Engineer: The target is a TfoX/Sxy family protein from Vibrio crassostreae: MISCESDKLVLSKKETRFKDLPNLRLSTVKLLLKAGINDVNKLRLVGSVSACLAINQVHNIEISEQFLLSIEGAIRGVHWSTFSQGIRSELWLEYVDARSCIDVVLRCSDCVE

The starting design is a 78-residue minibinder: QSERKGLKMMKMLFKIIKKEAAKMIQNYKDNGNSKAERRALADRILERLFAKYEKYKGSEIFKEAKKELKKDIYAFVN

Here is the predicted structure of the unmutated complex.
Amino acid sequence: MISCESDKLVLSKKETRFKDLPNLRLSTVKLLLKAGINDVNKLRLVGSVSACLAINQVHNIEISEQFLLSIEGAIRGVHWSTFSQGIRSELWLEYVDARSCIDVVLRCSDCVE
Amino acid sequence: QSERKGLKMMKMLFKIIKKEAAKMIQNYKDNGNSKAERRALADRILERLFAKYEKYKGSEIFKEAKKELKKDIYAFVN
Repeated sequence: MISCESDKLVLSKKETRFKDLPNLRLSTVKLLLKAGINDVNKLRLVGSVSACLAINQVHNIEISEQFLLSIEGAIRGVHWSTFSQGIRSELWLEYVDARSCIDVVLRCSDCVE
Repeated sequence: QSERKGLKMMKMLFKIIKKEAAKMIQNYKDNGNSKAERRALADRILERLFAKYEKYKGSEIFKEAKKELKKDIYAFVN
């Protein structure tokens, strides 16, 4: 008796899991989940910079350039080490700008009363 | 008032970005990037930052802060 496995193939092609992406360690996946980024589609929608900003704010942890590049590489399906310096610096600048603006606003908004 | 607070926040951001720019440009040096490549990075950093404060282009405080930051960041290129 021969069973059809076409549904498994279709499901496999239709849904990409975090573990199927390059660069992402289990610990990174846990950080994403706790920051409300529950699946690969959501990660691709928000992008690497926003994901790292959410992780920074939710977990109060410092984001490294390599960590940011790991997430961007996961989104693009490439190993983070393949990025040119131009791409690395532009992406890092986008993150630093966003985080630094939040930091400045918080410092100015810490005045009681 | 609102402009005074915005310019204060700008000066705070300039200090933060200057520190990061020094690190980024030094990393280019460590990796063997040319002076032209380091200058292009400095240009990009300054361009992104100054665009945030375009509404203050008529302010002498902004003009002086721009001049000082450009001098400091371009010095990292060398």

Where do they meet?

Analyst: Along a helical stretch of the target, from Gln85 to Cys108. On the binder's first helix, Met9, Met12 and Leu13 gather around target Val104, Glu20 and Met24 meet target Trp92, and Tyr28 hydrogen-bonds to target Ser89. The binder's loop residue Asn33 hydrogen-bonds to target Gln85. From its second helix, Arg44 and Arg48 form salt bridges, Ile45 rests on target Leu93, and Lys52 lies against target Cys101. All structures and binding changes here are computed, and none is confirmed by measurement.

Engineer: Call the best design so far the template. Where does the L13R+N33D mutant stand relative to it?

Analyst: About level in predicted binding, so neither edit is kept. Leu13 packs against target Ser100 and Val104. Arginine keeps Val104, adds target Cys101, and hydrogen-bonds to Ser100 and the backbone of target Asp97. However, Asp33 loses the bond to target Gln85, and binder Lys52 leaves Cys101. Gains and losses may cancel.

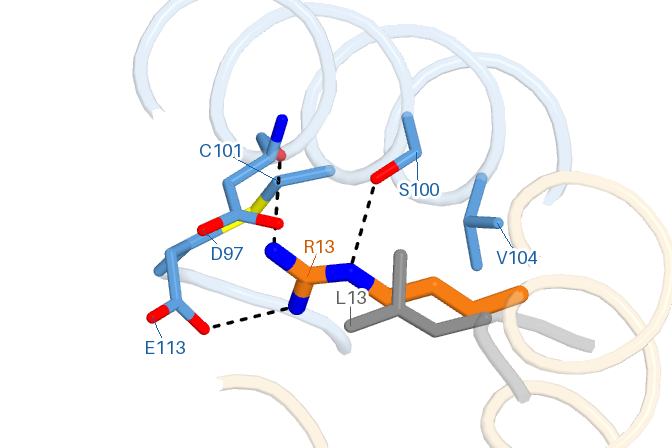
L13R near target Asp97, Ser100, Cys101 and Val104, with the old side chain gray, the new one orange and target residues blue. These views use one predicted model apiece and draw its polar contacts as dashes; some don't hold up in repeat predictions, and the text doesn't count them.

Engineer: What happens to binding when the binder carries M12F+K52A?

Analyst: It is predicted to deteriorate sharply. The binder docks differently, with position 12 leaving target Val104 and Arg107 for Ser50, Leu53 and Ala54, while Ala52 only grazes target Cys101. Either the rigid ring or the shortened side chain could be responsible.

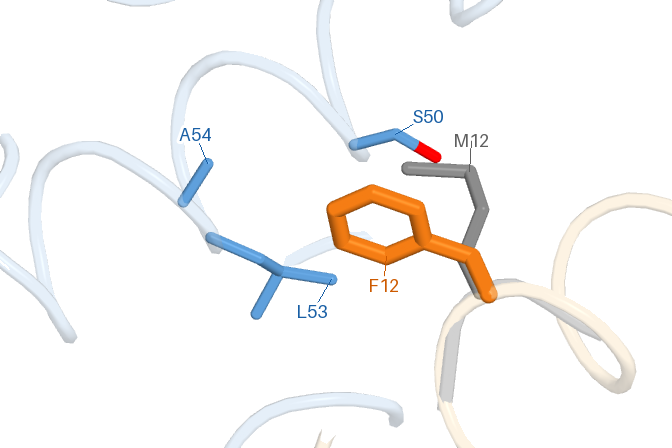
M12F near target Ser50, Leu53 and Ala54, with the old binder laid onto the new pose.

Engineer: Is it true that K5R would leave binding unaffected?

Analyst: Yes, essentially unaffected in the prediction, so the template stays. Early in the first helix, Lys5 brushes target Cys108, whereas arginine settles against target Cys111. The charge is conserved, and this peripheral contact seems to add little.

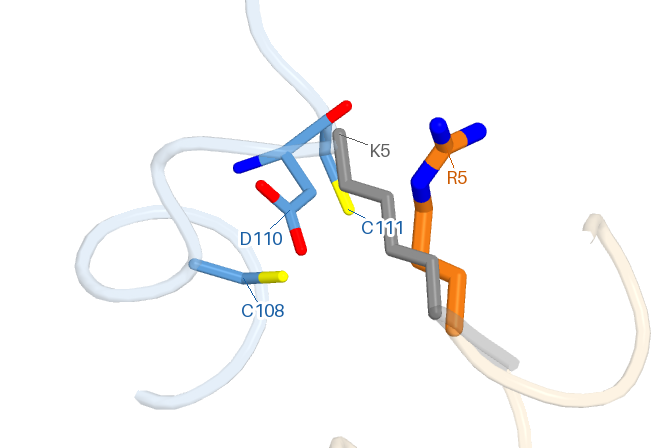
K5R near target Cys108, Asp110 and Cys111.

Engineer: Is the S59T mutant predicted to be the better binder?

Analyst: No, predicted comparable. Neither serine nor threonine makes lasting contact with the target from this binder loop, so the extra methyl group presumably has nothing to engage.

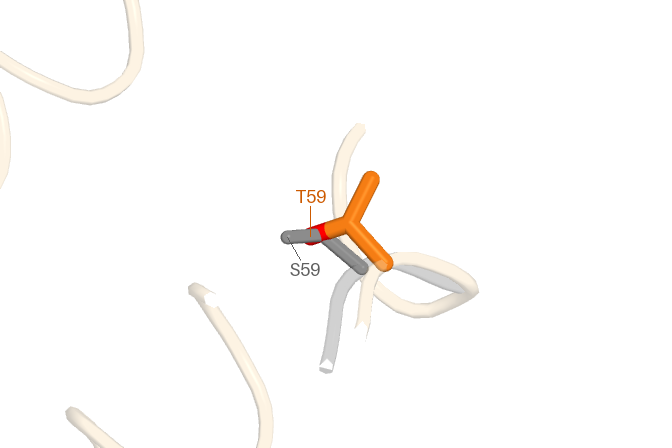
S59T, with no target residue close enough to draw.

Engineer: If M12F+N31S were made, would you call the result a stronger or weaker binder?

Analyst: Weaker, as modelled. Phe12 retains target Val104 and Arg107 and adds Cys108, but binder Met9 gives up target Val105 and Cys108 for Cys111, and binder Lys52 loses target Cys101. Position 31, late in the first helix, skims target Gln85 either way. Both mutants containing Phe12 fall behind, which suggests that flexible methionine fits better, though neither isolates that edit.

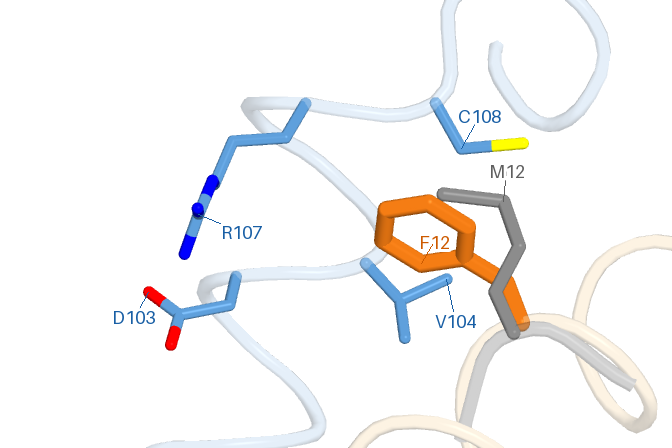
M12F near target Asp103, Val104, Arg107 and Cys108.

Engineer: Where does I16L+I17V stand against the template?

Analyst: Level with it in computed binding. Midway along the first helix, Ile16 lightly touches target Ser100, Val104 and Arg107, and leucine sits more firmly on Ser100. Ile17 grazes target Val96 and Ser100, while the smaller valine grazes Asp97 and Ser100. These similar hydrocarbon side chains appear to change little, and neither is kept.

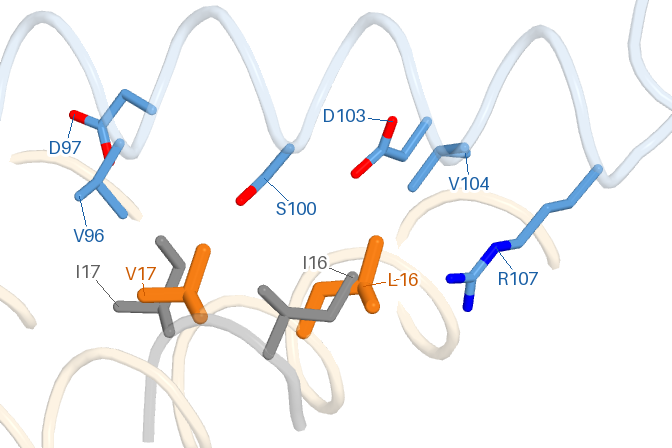
I16L and I17V near target Val96, Asp97, Ser100, Val104 and Arg107.

Engineer: What happens to binding with R48K?

Analyst: It is expected to deteriorate. Binder Arg48 forms salt bridges with target Glu90 and Asp97 and lies across Leu93. With lysine the binder shifts, and the new side chain hydrogen-bonds to the backbone of target Val104 and meets Val105. Positive charge alone apparently cannot preserve the arrangement that arginine's longer reach and broad tip support.

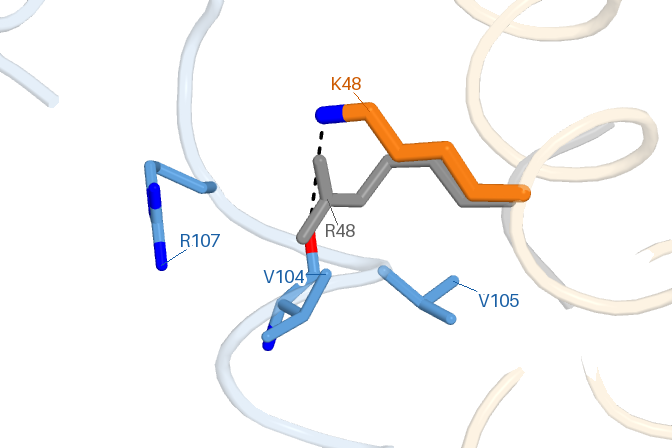
R48K near target Val104, Val105 and Arg107, with the old binder laid onto the new pose.

Engineer: Would N31L leave binding unaffected?

Analyst: No, predicted binding drops. Binder Asn31 has only a glancing contact with target Gln85. Leucine finds no stable partner, and the binder sits differently. A polar side chain may suit this helix end better, but so faint a contact does not explain the loss.

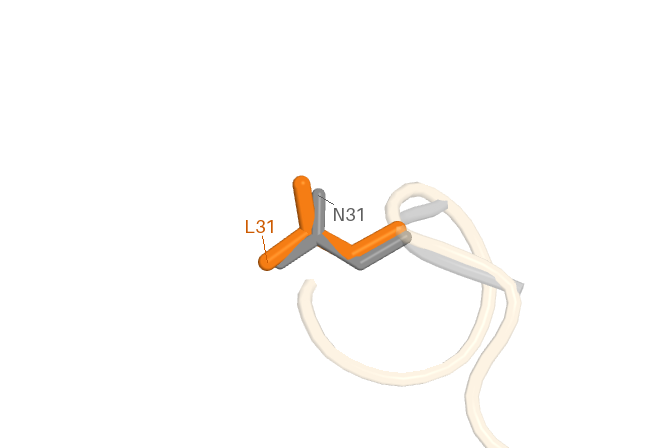
N31L, with the old binder laid onto the new pose and no target residue close enough to draw.

Engineer: Is R48Q predicted to give the better binder?

Analyst: No, predicted comparable, and the template stays. Neutral glutamine gives up the salt bridges to target Glu90 and Asp97 and meets target Val104 in another docking arrangement. Arg48 thus seems to favor the original placement without being essential to predicted binding. The contacts leave unclear why glutamine fares better than lysine.

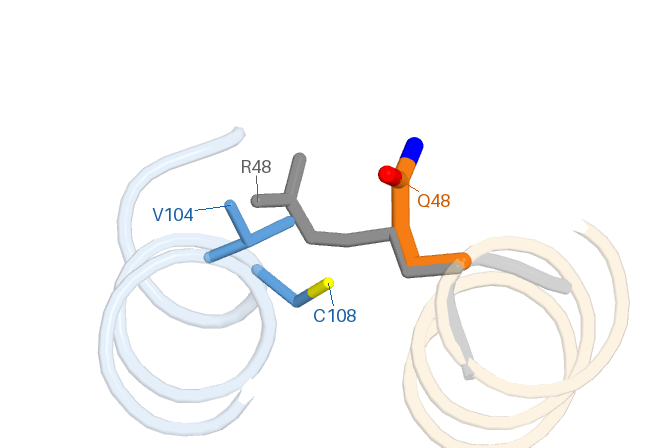
R48Q near target Val104 and Cys108, with the old binder laid onto the new pose.

Engineer: Would you call the K52I mutant stronger or weaker?

Analyst: Much weaker, by prediction. Binder Lys52 rests against target Cys101, but the mutant cannot be placed reliably, so its contacts are unknown. Isoleucine is branched, shorter and uncharged. Lysine's reach or charge may matter, which would also fit the large setback of the mutant containing K52A.

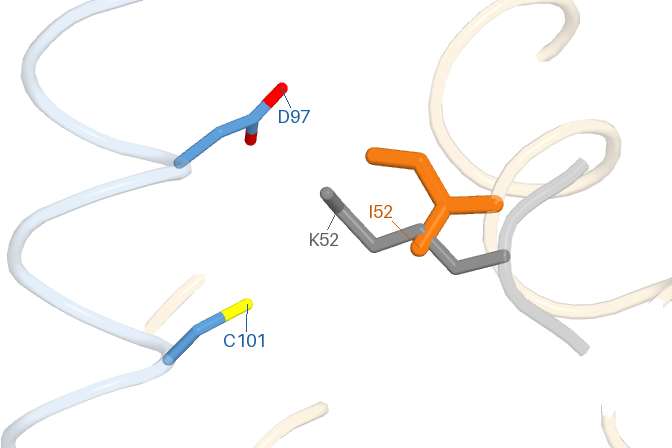
K52I near target Asp97 and Cys101, with the mutant laid onto the earlier design's pose.

Engineer: Where does K5R+I16K stand relative to the template?

Analyst: Ahead in predicted binding, so it becomes the template, with both edits carried forward. Where Ile16 only skims the target, Lys16 packs against target Ser100 and Asp103 and forms a salt bridge with Asp103. Position 5 trades a faint touch on target Cys108 for equally faint ones on Cys111, Val112 and Glu113. Since K5R alone is level, the new charge pair is the likely source of the gain.

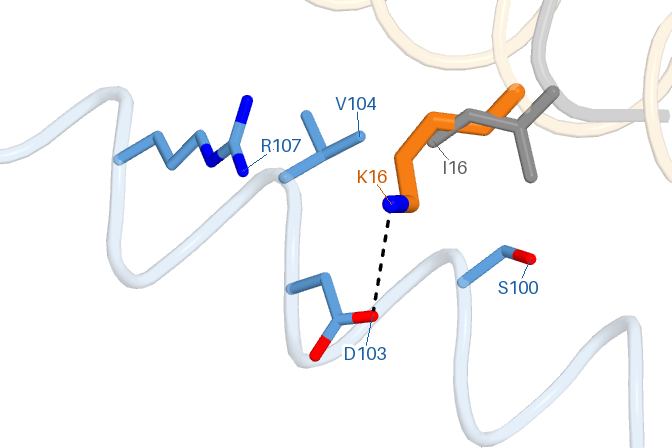
I16K near target Ser100, Asp103, Val104 and Arg107.

Engineer: What happens when this template carries K8Y+M9Y?

Analyst: Binding is predicted to deteriorate. Lys8 just reaches target Cys111, whereas Tyr8 leans on target Cys108, as binder Met12 now does too. Tyr9 keeps methionine's contacts with target Val104 and Cys108 but loses Val105. Bulky rings may fit this nonpolar patch less snugly, although the effects of the edits cannot be separated.

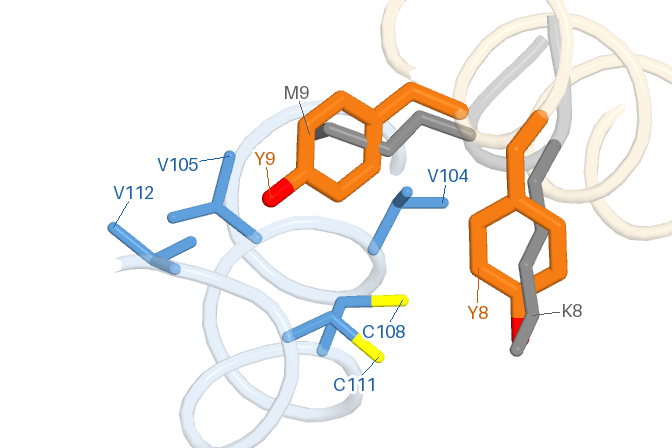
K8Y and M9Y near target Val104, Val105, Cys108 and Cys111.

Engineer: Is it true that Y28L+I45Y would make no difference to binding?

Analyst: No, computed binding drops steeply. Leu28 still meets target Gln85 and Ser89 but has no hydroxyl for the hydrogen bond to Ser89. Tyr45 keeps target Leu93 and extends to Asp97, while binder Arg48 loses both, including the salt bridge. Binder Lys16 also loses its packing against target Asp103. New contacts, such as binder Leu41 on Ser89, do not compensate. The missing hydroxyl, crowding by Tyr45, or both could be at fault.

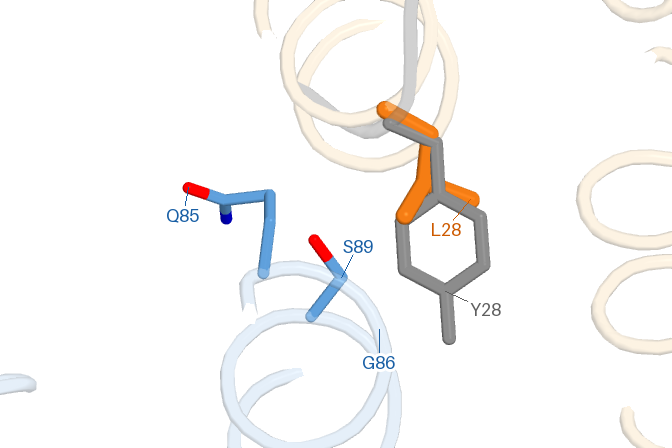
Y28L near target Gln85, Gly86 and Ser89, with the old binder laid onto the new pose.

Engineer: Is the K15E mutant predicted to bind better?

Analyst: No, predicted comparable, so it is not kept. Neither side chain at this first-helix position holds a target contact, which probably explains why reversing the charge is tolerated. Binder Met12 picks up target Cys108 without evident benefit.

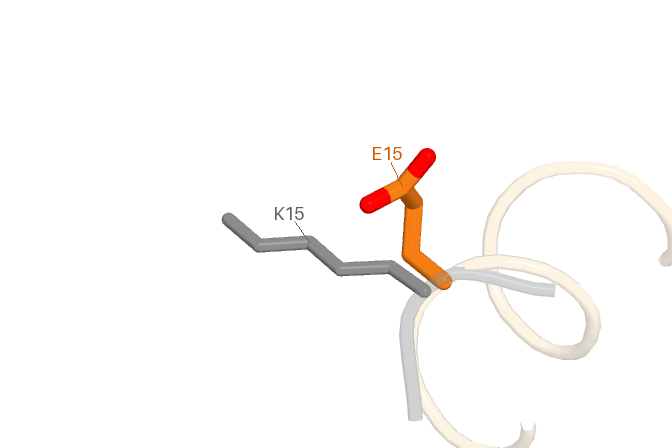
K15E, with no target residue close enough to draw.

Engineer: If I17M were made, would the binder be stronger or weaker?

Analyst: Stronger in the prediction, and this mutant becomes the template. Binder Ile17 scarcely reaches target Val96, Asp97 and Ser100, while methionine packs against them all. Its longer, unbranched chain plausibly fills a gap that isoleucine and valine leave open. The gain comes despite binder Arg48 losing a contact with target Glu94.

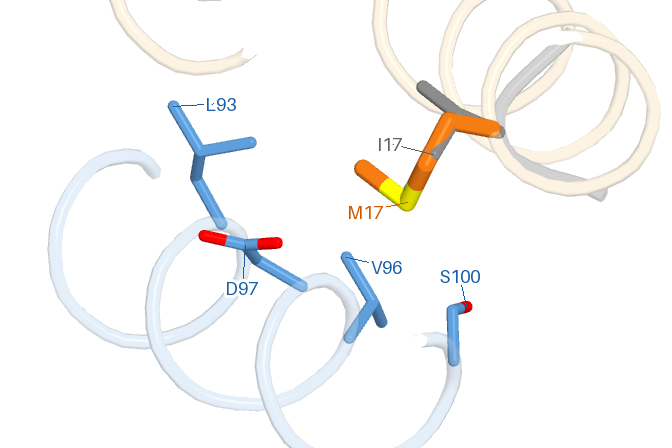
I17M near target Leu93, Val96, Asp97 and Ser100.

Engineer: Where does L46I stand against that template?

Analyst: Level in modelled binding, so Leu46 stays. This second-helix position has no persistent target contact with either side chain, so moving the branch point probably goes unnoticed at the interface.

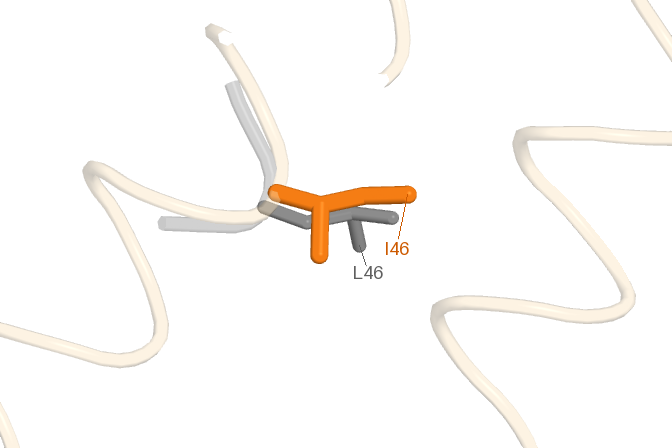
L46I, with no target residue close enough to draw.

Engineer: Which design is best overall?

Analyst: The one carrying K5R+I16K+I17M, which has a confidently modelled interface and is predicted to bind better than the start: QSERRGLKMMKMLFKKMKKEAAKMIQNYKDNGNSKAERRALADRILERLFAKYEKYKGSEIFKEAKKELKKDIYAFVN

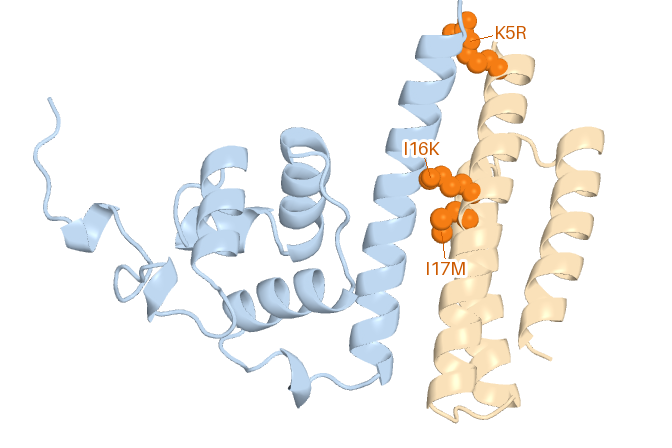
The whole final complex, with the target pale blue, the binder pale orange and the side chains changed by K5R+I16K+I17M as orange spheres.

Engineer: What does this target want from a binder?

Analyst: The predictions favor long, flexible side chains midway along the binder's first helix: positive Lys16 to pair with target Asp103, and Met17 to pack against target Val96, Asp97 and Ser100. Nonpolar Met9, Met12 and Leu13 cover the patch around target Val104, while binder Met24 and Ile45 cover target Leu93.

Polar partners complete the final interface. Binder Tyr28 and Asn33 hydrogen-bond to target Ser89 and Gln85, respectively. Binder Glu20 pairs with target Arg99, binder Arg44 with target Glu90, and binder Arg48 and Lys52 with target Asp97.

The predictions disfavor R48K, N31L and especially K52I. They also argue against aromatic rings at binder positions 8, 9 and 12, and against Y28L+I45Y, though that evidence comes only from combined edits. Edits away from the interface, at binder positions 15, 46 and 59, make little difference. The predicted gains come where a side chain that only skims the target gives way to one with the reach or charge to engage it.